Side-chain changes in a minibinder against a 3H domain-containing protein from Eubacteriales

Target sequence: MIATPRGYILAQKKTGLVRRIPCRHKAQEMKEEMEILVDNGCTILDVIVEHPVYGQLVGQLNASTRYDISEFLKKVEKSEAAPLCGLTGGVHLHTVVCPDETAYKRVTDELRARGFLYE

Starting binder sequence: GLSRKTRRRLRRIKRRLERKARRGEITPRQFFNHIIIEIRLNPGPAYLFDAAFLVAVNQLGMTPEEMAEIVKTVLRSKDEKKIVEYAEKEAN

Structure prediction before any mutation:
Amino acid sequence: MIATPRGYILAQKKTGLVRRIPCRHKAQEMKEEMEILVDNGCTILDVIVEHPVYGQLVGQLNASTRYDISEFLKKVEKSEAAPLCGLTGGVHLHTVVCPDETAYKRVTDELRARGFLYE
Amino acid sequence: GLSRKTRRRLRRIKRRLERKARRGEITPRQFFNHIIIEIRLNPGPAYLFDAAFLVAVNQLGMTPEEMAEIVKTVLRSKDEKKIVEYAEKEAN
């Protein structure tokens, strides 16, 4: 092992498939949708929506586990917005990092089966 | 729901916030106030909230307490005079 900062960092850098998944679901289905992604080994980098004034509104999430999802929901609860969290579904995008093509296919197949995939 | 008068006043505040946003003059609180006004006027698809919440908390440095103040007053209050007065003040 070469003991240089750049060499060692590169050797430890994780790689994965970066994909954008268009999703649509009912309000109460947001947690289930996110759990499908992380349970298959994907990391949810963000939530992307189109806004007529702001353009692409990209909210960074960086959720890799159910724990990360629960921490996001706790912050929403503290804001008194829990009744709104996932209130109504709509078309949105997630940028995800999946470990490989097989994981990505499992995720999209499962999202499609549950009606969460926007096609 | 909100009276026709209150809805009209909120739409005027919303348009003012949108003009500020297009000029690049919107503060984090004004951004979140704008989104919450939109949701109050049209409680349909709320997927916008999740993205806006993450932007406000993770990217603009707002605290959940600051956001709760706006949510309680603009979205959850039934006191229409208070809603408009608060939303107007926060838009300035």
């Amino acid at each position: 092992m070469i003991a240089t900062p750049r060499g060692y960092i590169l050797a430890q850098k994780k790689t994965g498939l970066v994909r954008r998944i268009p999703c649509r679901h009912k309000a109460q289905e947001m947690k289930e949708e996110m759990e499908i992604l992380v349970d298959n080994g994907c990391t949810i980098l963000d939530v992307i929506v189109e806004h007529p004034v702001y353009g692409q509104l990209v909210g960074q999430l960086n959720a890799s586990t159910r724990y990360d999802i629960s921490e996001f929901l706790k912050k929403v609860e503290k804001s008194e917005a829990a009744p709104l969290c996932g209130l109504t579904g709509g078309v949105h995008l997630h940028t995800v990092v999946c470990p490989d093509e097989t994981a990505y296919k499992r995720v999209t197949d499962e999202l499609r089966a549950r009606g969460f995939l926007y096609e | 729901g909100l009276s026709r008068k209150t809805r009209r006043r909120l739409r005027r505040i919303k348009r003012r916030l949108e003009r500020k946003a297009r000029r690049g003059e919107i503060t984090p609180r004004q951004f979140f106030n704008h989104i919450i006004i939109e949701i109050r006027l049209n409680p349909g698809p709320a997927y916008l909230f999740d993205a806006a919440f993450l932007v406000a908390v993770n990217q603009l440095g707002m605290t959940p307490e600051e956001m709760a103040e706006i949510v309680k007053t603009v979205l959850r209050s039934k006191d229409e005079k208070k809603i408009v007065e608060y939303a107007e003040k926060e838009a300035n």

The site on the 3H domain-containing protein comprised strands carrying V47, V49 and L57 to Q60, a loop carrying H51, V53 and Y54, and a largely helical stretch from F72 to L84. The 92-residue binder met the loop mainly with helices 1 and 2, laid helix 3 across the strands and the helical stretch, and set helix 4 against target K78 to L84. All structures and outcomes below were computed, and none was confirmed by experiment. Each trial altered the current lead, initially the starting design, and all changes refer to binder residues.

Trial 1. With D50Y, predicted affinity for the target increased. The aspartate in helix 3 had only grazed target M30, C85 and G86, whereas the tyrosine packed against M30 and V76. An aromatic ring probably suited these nonpolar side chains better than a short, charged group. Binder Y47 also gained hydrogen bonds to target H25 and E33. The change was carried forward.

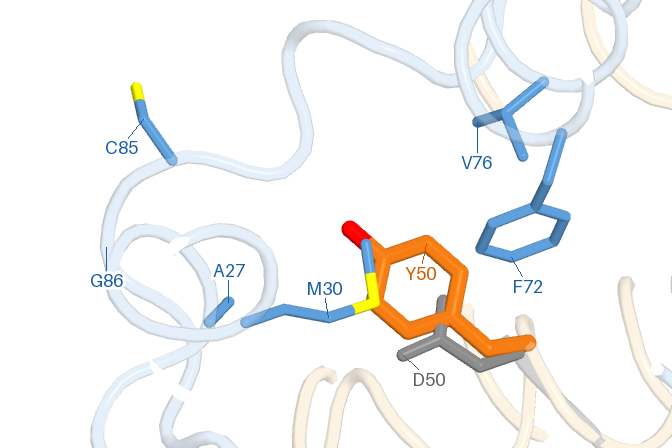
D50Y with target A27, M30, F72, V76, C85 and G86, showing the old side chain in gray, the new in orange and target residues in blue. These views use one predicted model apiece and draw its polar contacts as dashes; the description keeps to bonds found in a majority of the models.

Trial 2. The G1S/V57Y/R76L variant showed essentially unchanged binding in the prediction and was not kept. Position 1 made no lasting contact either way, while Y57 newly reached target K75. L76 still touched target P83 but lost the arginine's salt bridge and backbone hydrogen bond to target E80. Binder K72 formed its own salt bridge with E80, so gains and losses may have cancelled.

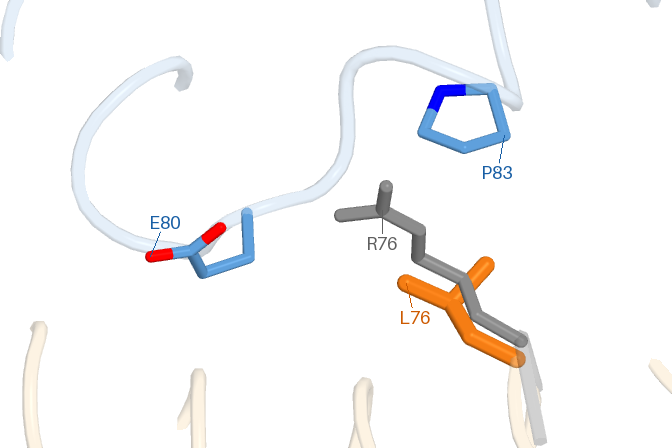
R76L with target E80 and P83.

Trial 3. Relative to the current lead, L54F made the design a poorer predicted binder and was discarded. The leucine in helix 3 had nestled among target V47, G59, Q60, L61 and F72. Phenylalanine reached V76 but gave up V47 and Q60, and neighbouring binder F53 lost target F72. The rigid ring may have been too bulky for this pocket.

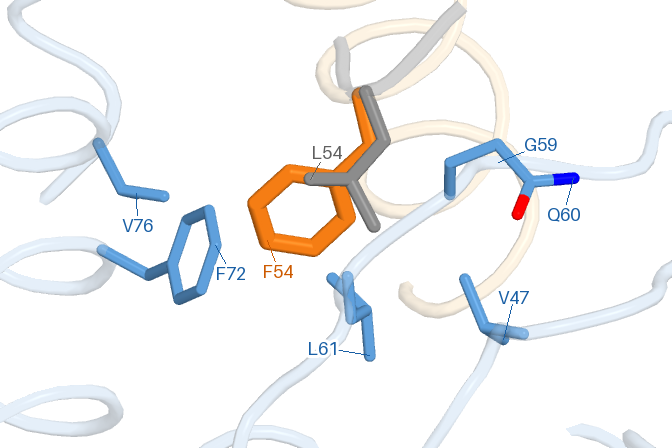
L54F with target V47, G59, Q60, L61, F72 and V76.

Trial 4. E18D was predicted to leave the binder holding the target about as tightly, and was not adopted. Both acidic side chains rested against target V53 from helix 1, so the shorter one preserved that contact, although binder H34 lost its own contact with V53.

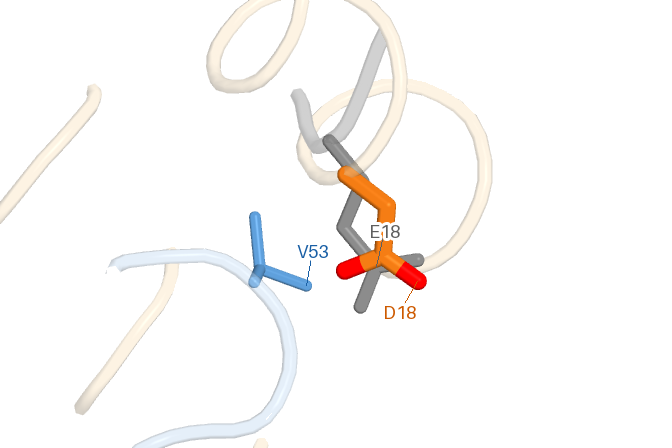
E18D with target V53.

Trial 5. The modelled interaction of the E18D/P45K/V57Y variant gained strength over the current lead. D18 stayed on target V53, and Y57 lay against target K75, which valine had not engaged. The loop proline had skimmed target T88 to G90, while K45 had no stable partner. Binder I26, P43 and Y47 gained contacts with target Y54, L87 and G90, respectively, although hydrogen bonds to target T88 and H25 disappeared. Removing the proline may have let the loop resettle, but neither P45K nor V57Y was tested alone, so no single change could be credited. All three were carried forward.

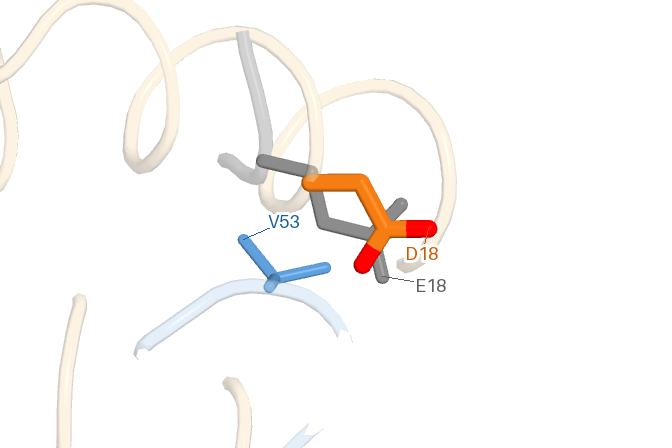
E18D, one of this trial's changes, with target V53.

Trial 6. As for R22E, the binder was predicted to bind about as well as before, and the change was dropped. Arginine had leaned on target V53, which glutamate scarcely reached. Tolerance of a charge reversal suggested that this helix 1 position contributed little.

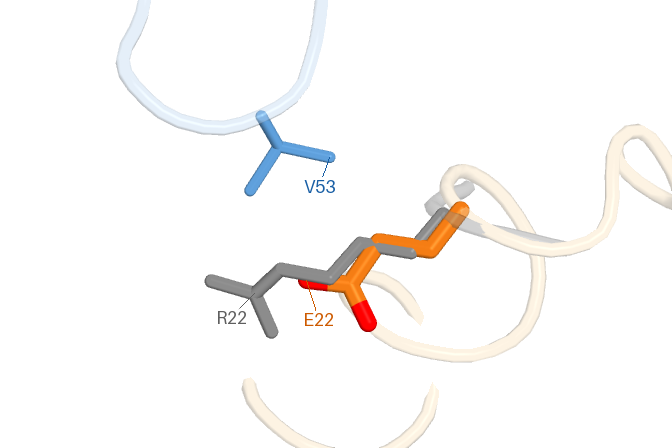
R22E with target V53.

Trial 7. With Y47F/V55A/A68H, computed affinity decreased, and the current lead stood. F47 kept target G89 and G90 but left V49 for H25, K26, A27, M30 and H92. A55, like the valine, only brushed target V58 and G59. H68 added hydrogen bonds to the backbone of target K78 and S79, while binder P64 and F53 lost their respective contacts with those residues. New contacts thus did not guarantee improvement, and the responsible change remained unidentified.

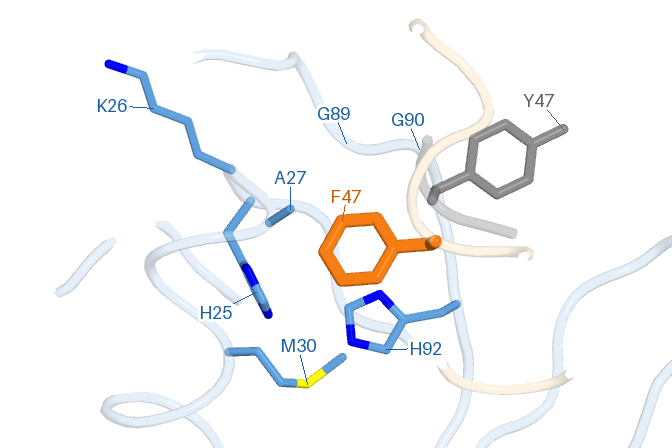
Y47F with target H25, K26, A27, M30, G89, G90 and H92.

Trial 8. The F53R/N58Q/Q59K variant showed far poorer predicted binding and was rejected. F53 had packed against target F72, K75, V76 and S79; arginine lost F72 and hardly met the others. Q58 preserved the hydrogen bond to the backbone of target Q60, but K59 lost its hold on Q60 and bonded only to the backbone of target V58. Placing a charge on a largely nonpolar patch and weakening the strand contacts could both have contributed.

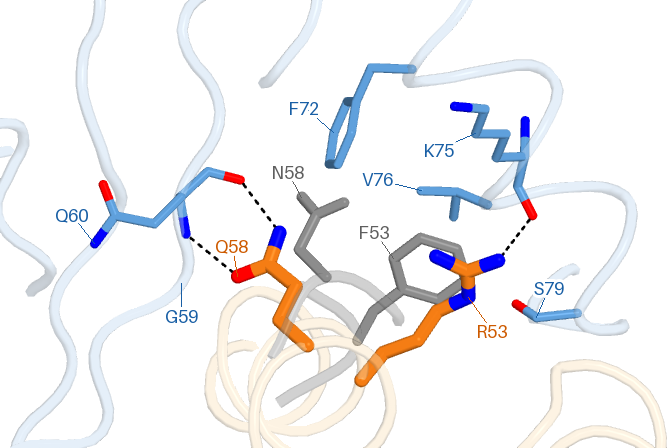
F53R/N58Q with target G59, Q60, F72, K75, V76 and S79.

Trial 9. Relative to the current lead, R22K gave an equivalent predicted binder and was not retained. Lysine, also long and positively charged, lay against target V53 as arginine had.

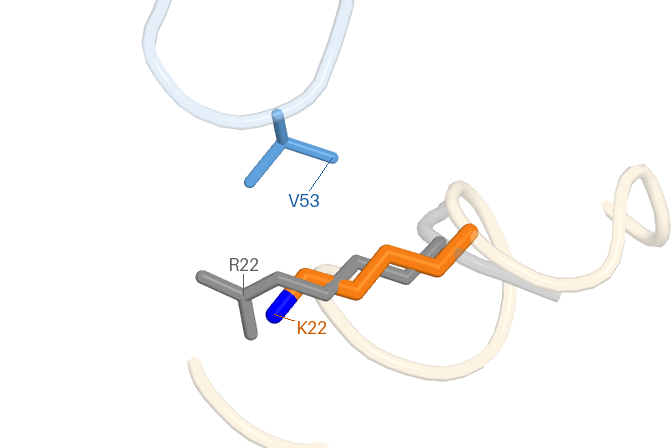
R22K with target V53.

Trial 10. Y50F was expected to leave the binder bound about as tightly, so tyrosine stayed. In the current lead, Y50 contacted target A27, M30, F72 and V76 and hydrogen-bonded to the A27 backbone. Phenylalanine kept the packing without the bond, implying that the hydroxyl was dispensable.

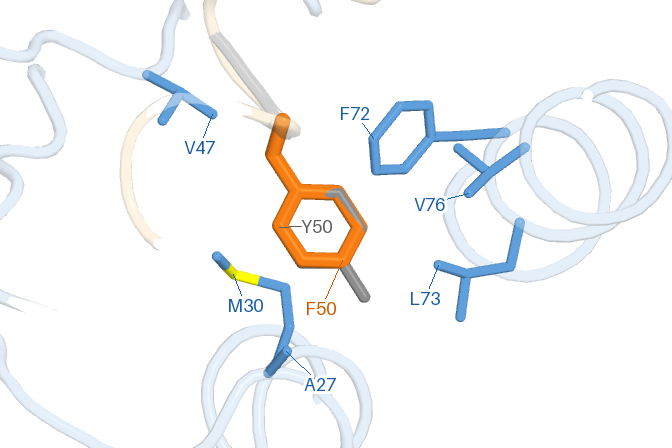
Y50F with target A27, M30, V47, F72, L73 and V76.

Trial 11. The computed interaction of the P43D variant kept roughly the strength of the current lead, which remained in place. Proline and aspartate both touched target L87, suggesting that this loop contact did not need the proline ring.

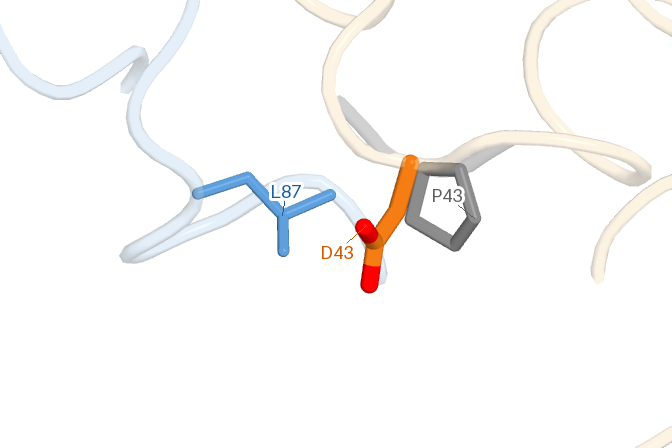
P43D with target L87.

Trial 12. As for Q59P, the binder ended up binding far worse in the prediction, and the change was discarded. Glutamine had hydrogen-bonded to the backbone of target V58 and Q60 and packed against Q60. Proline made no persistent contact, and binder L54 also lost Q60. Loss of the amide that gripped the strand was a likely cause, although proline may also have distorted the end of helix 3.

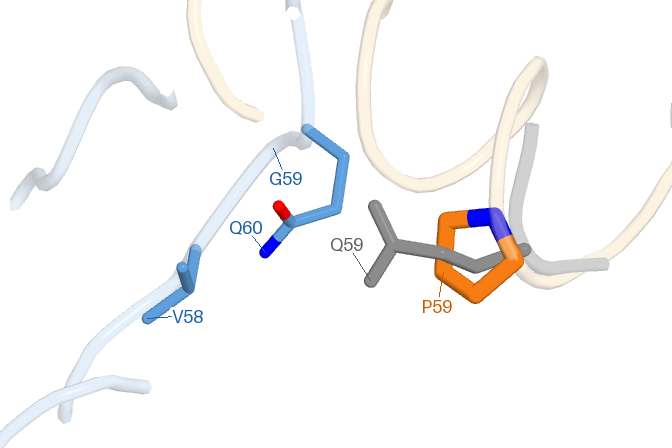
Q59P with target V58, G59 and Q60.

Trial 13. With Y50I/F53Y/Q59N, predicted affinity fell sharply, and the variant was rejected. I50 held target M30, F72 and V76 but lost A27. Y53 kept target K75 and S79 but lost F72 and V76, perhaps because its hydroxyl resisted burial. N59, a methylene shorter than glutamine, no longer bonded to the target strand. The effects could not be separated, but positions 53 and 59 had also changed together in trial 8, with a similarly large loss.

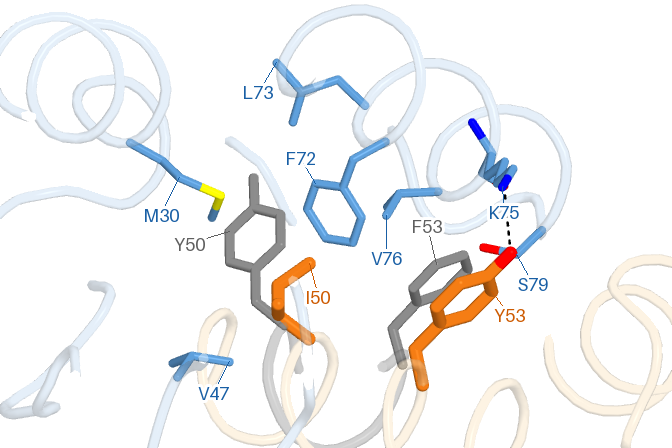
Y50I/F53Y with target M30, F72, K75, V76 and S79.

Trial 14. The R22M/L54N/L75M variant showed poorer modelled binding and was set aside. M22 only skimmed target V53, and M75 preserved the contact with target L84. N54 kept target G59, Q60 and F72 but lost the nonpolar V47 and L61. A polar amide in this pocket was the most plausible cause, given the earlier tolerance at position 22, but it was not tested alone.

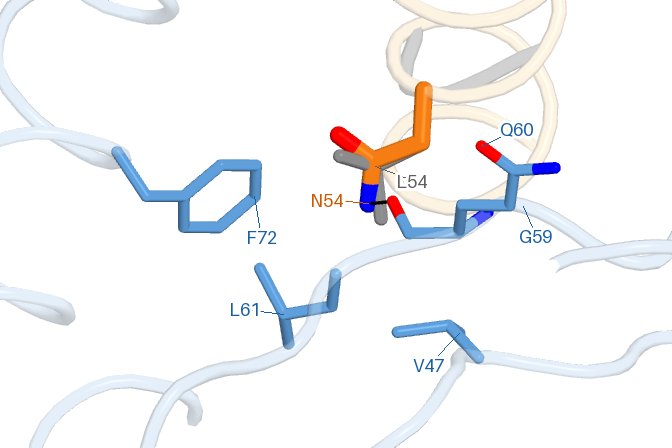
L54N with target V47, G59, Q60, L61 and F72.

Trial 15. Relative to the current lead, A68Q produced a comparable predicted binder and was not kept. Glutamine retained alanine's contacts with target S79 and E80 and added hydrogen bonds to E80 and the K78 backbone, while binder E38 lost its packing against target H51. The new bonds may have done little more than replace bonds to water.

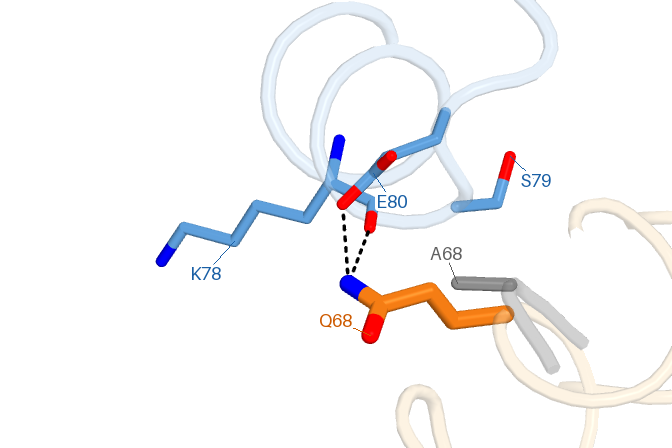
A68Q with target K78, S79 and E80.

Trial 16. Y50L was predicted to leave binding about as tight, and tyrosine was again retained. Leucine contacted target M30 and F72 but not A27 or V76, and binder P43 lost target L87. Position 50 therefore seemed to need a sizeable hydrophobic group, though not necessarily a ring.

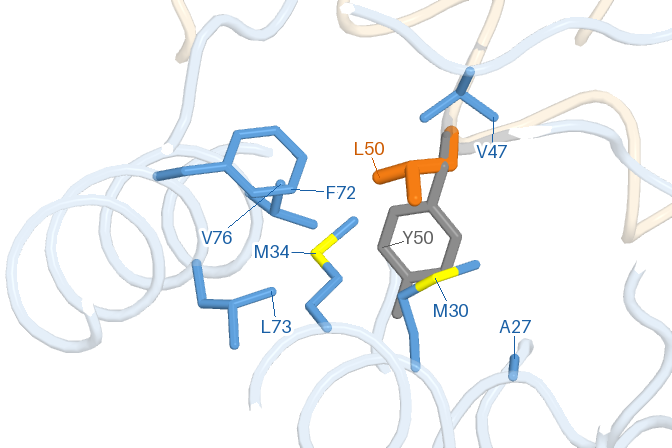
Y50L with target A27, M30, M34, V47, F72, L73 and V76.

Trial 17. The modelled interaction of the N42D variant roughly matched that of the current lead, and the change was not adopted. Neither side chain at this loop position engaged the target consistently, which fitted the lack of effect.

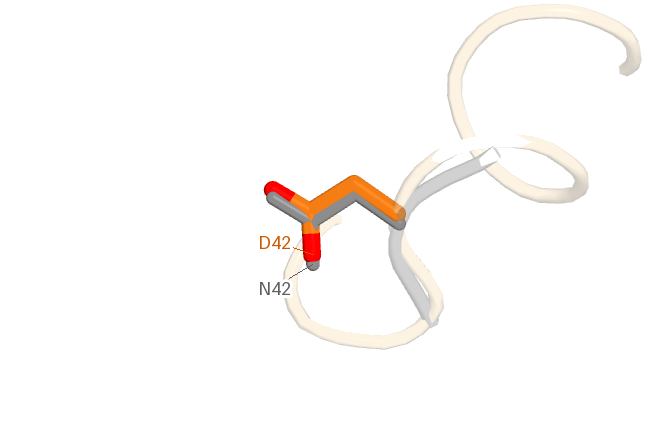
N42D, with no target residue near enough to be drawn.

The best design was that of trial 5, which carried E18D/P45K/D50Y/V57Y. It was predicted to bind far better than the starting design, and its interface was modelled with confidence.

Final binder sequence: GLSRKTRRRLRRIKRRLDRKARRGEITPRQFFNHIIIEIRLNPGKAYLFYAAFLVAYNQLGMTPEEMAEIVKTVLRSKDEKKIVEYAEKEAN

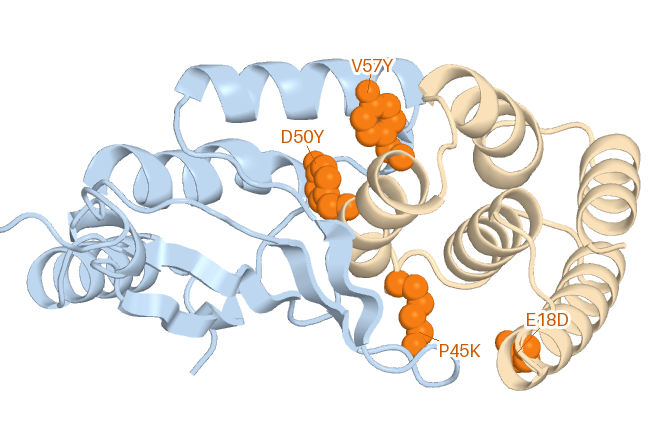
The whole final complex, with the target in pale blue, the binder in pale orange and side chains that differ from the start as orange spheres.

Overall, the predictions favored an interface carried by binder helix 3. Position 50 did best with a large hydrophobic side chain against target M30 and F72, with tyrosine, phenylalanine and leucine serving about equally. Position 54 favored leucine in the pocket lined by target V47, L61 and F72, and position 59 favored glutamine, whose amide reached the backbone of target V58 and Q60. Phenylalanine at 53, against target F72 and V76, also appeared important, although it was only replaced alongside other changes. Binder D18, K45 and Y57 were supported only as a set.

Binder positions 22, 42 and 43 accepted the single changes tried, and extra hydrogen bonds from position 68 brought no predicted gain. The helix 2 residues facing target H51 and Y54 were never varied. The predictions favored avoiding aspartate at 50, phenylalanine at 54 and proline at 59, and, less certainly, polar groups at 53 or 54 and a shorter or charged side chain at 59.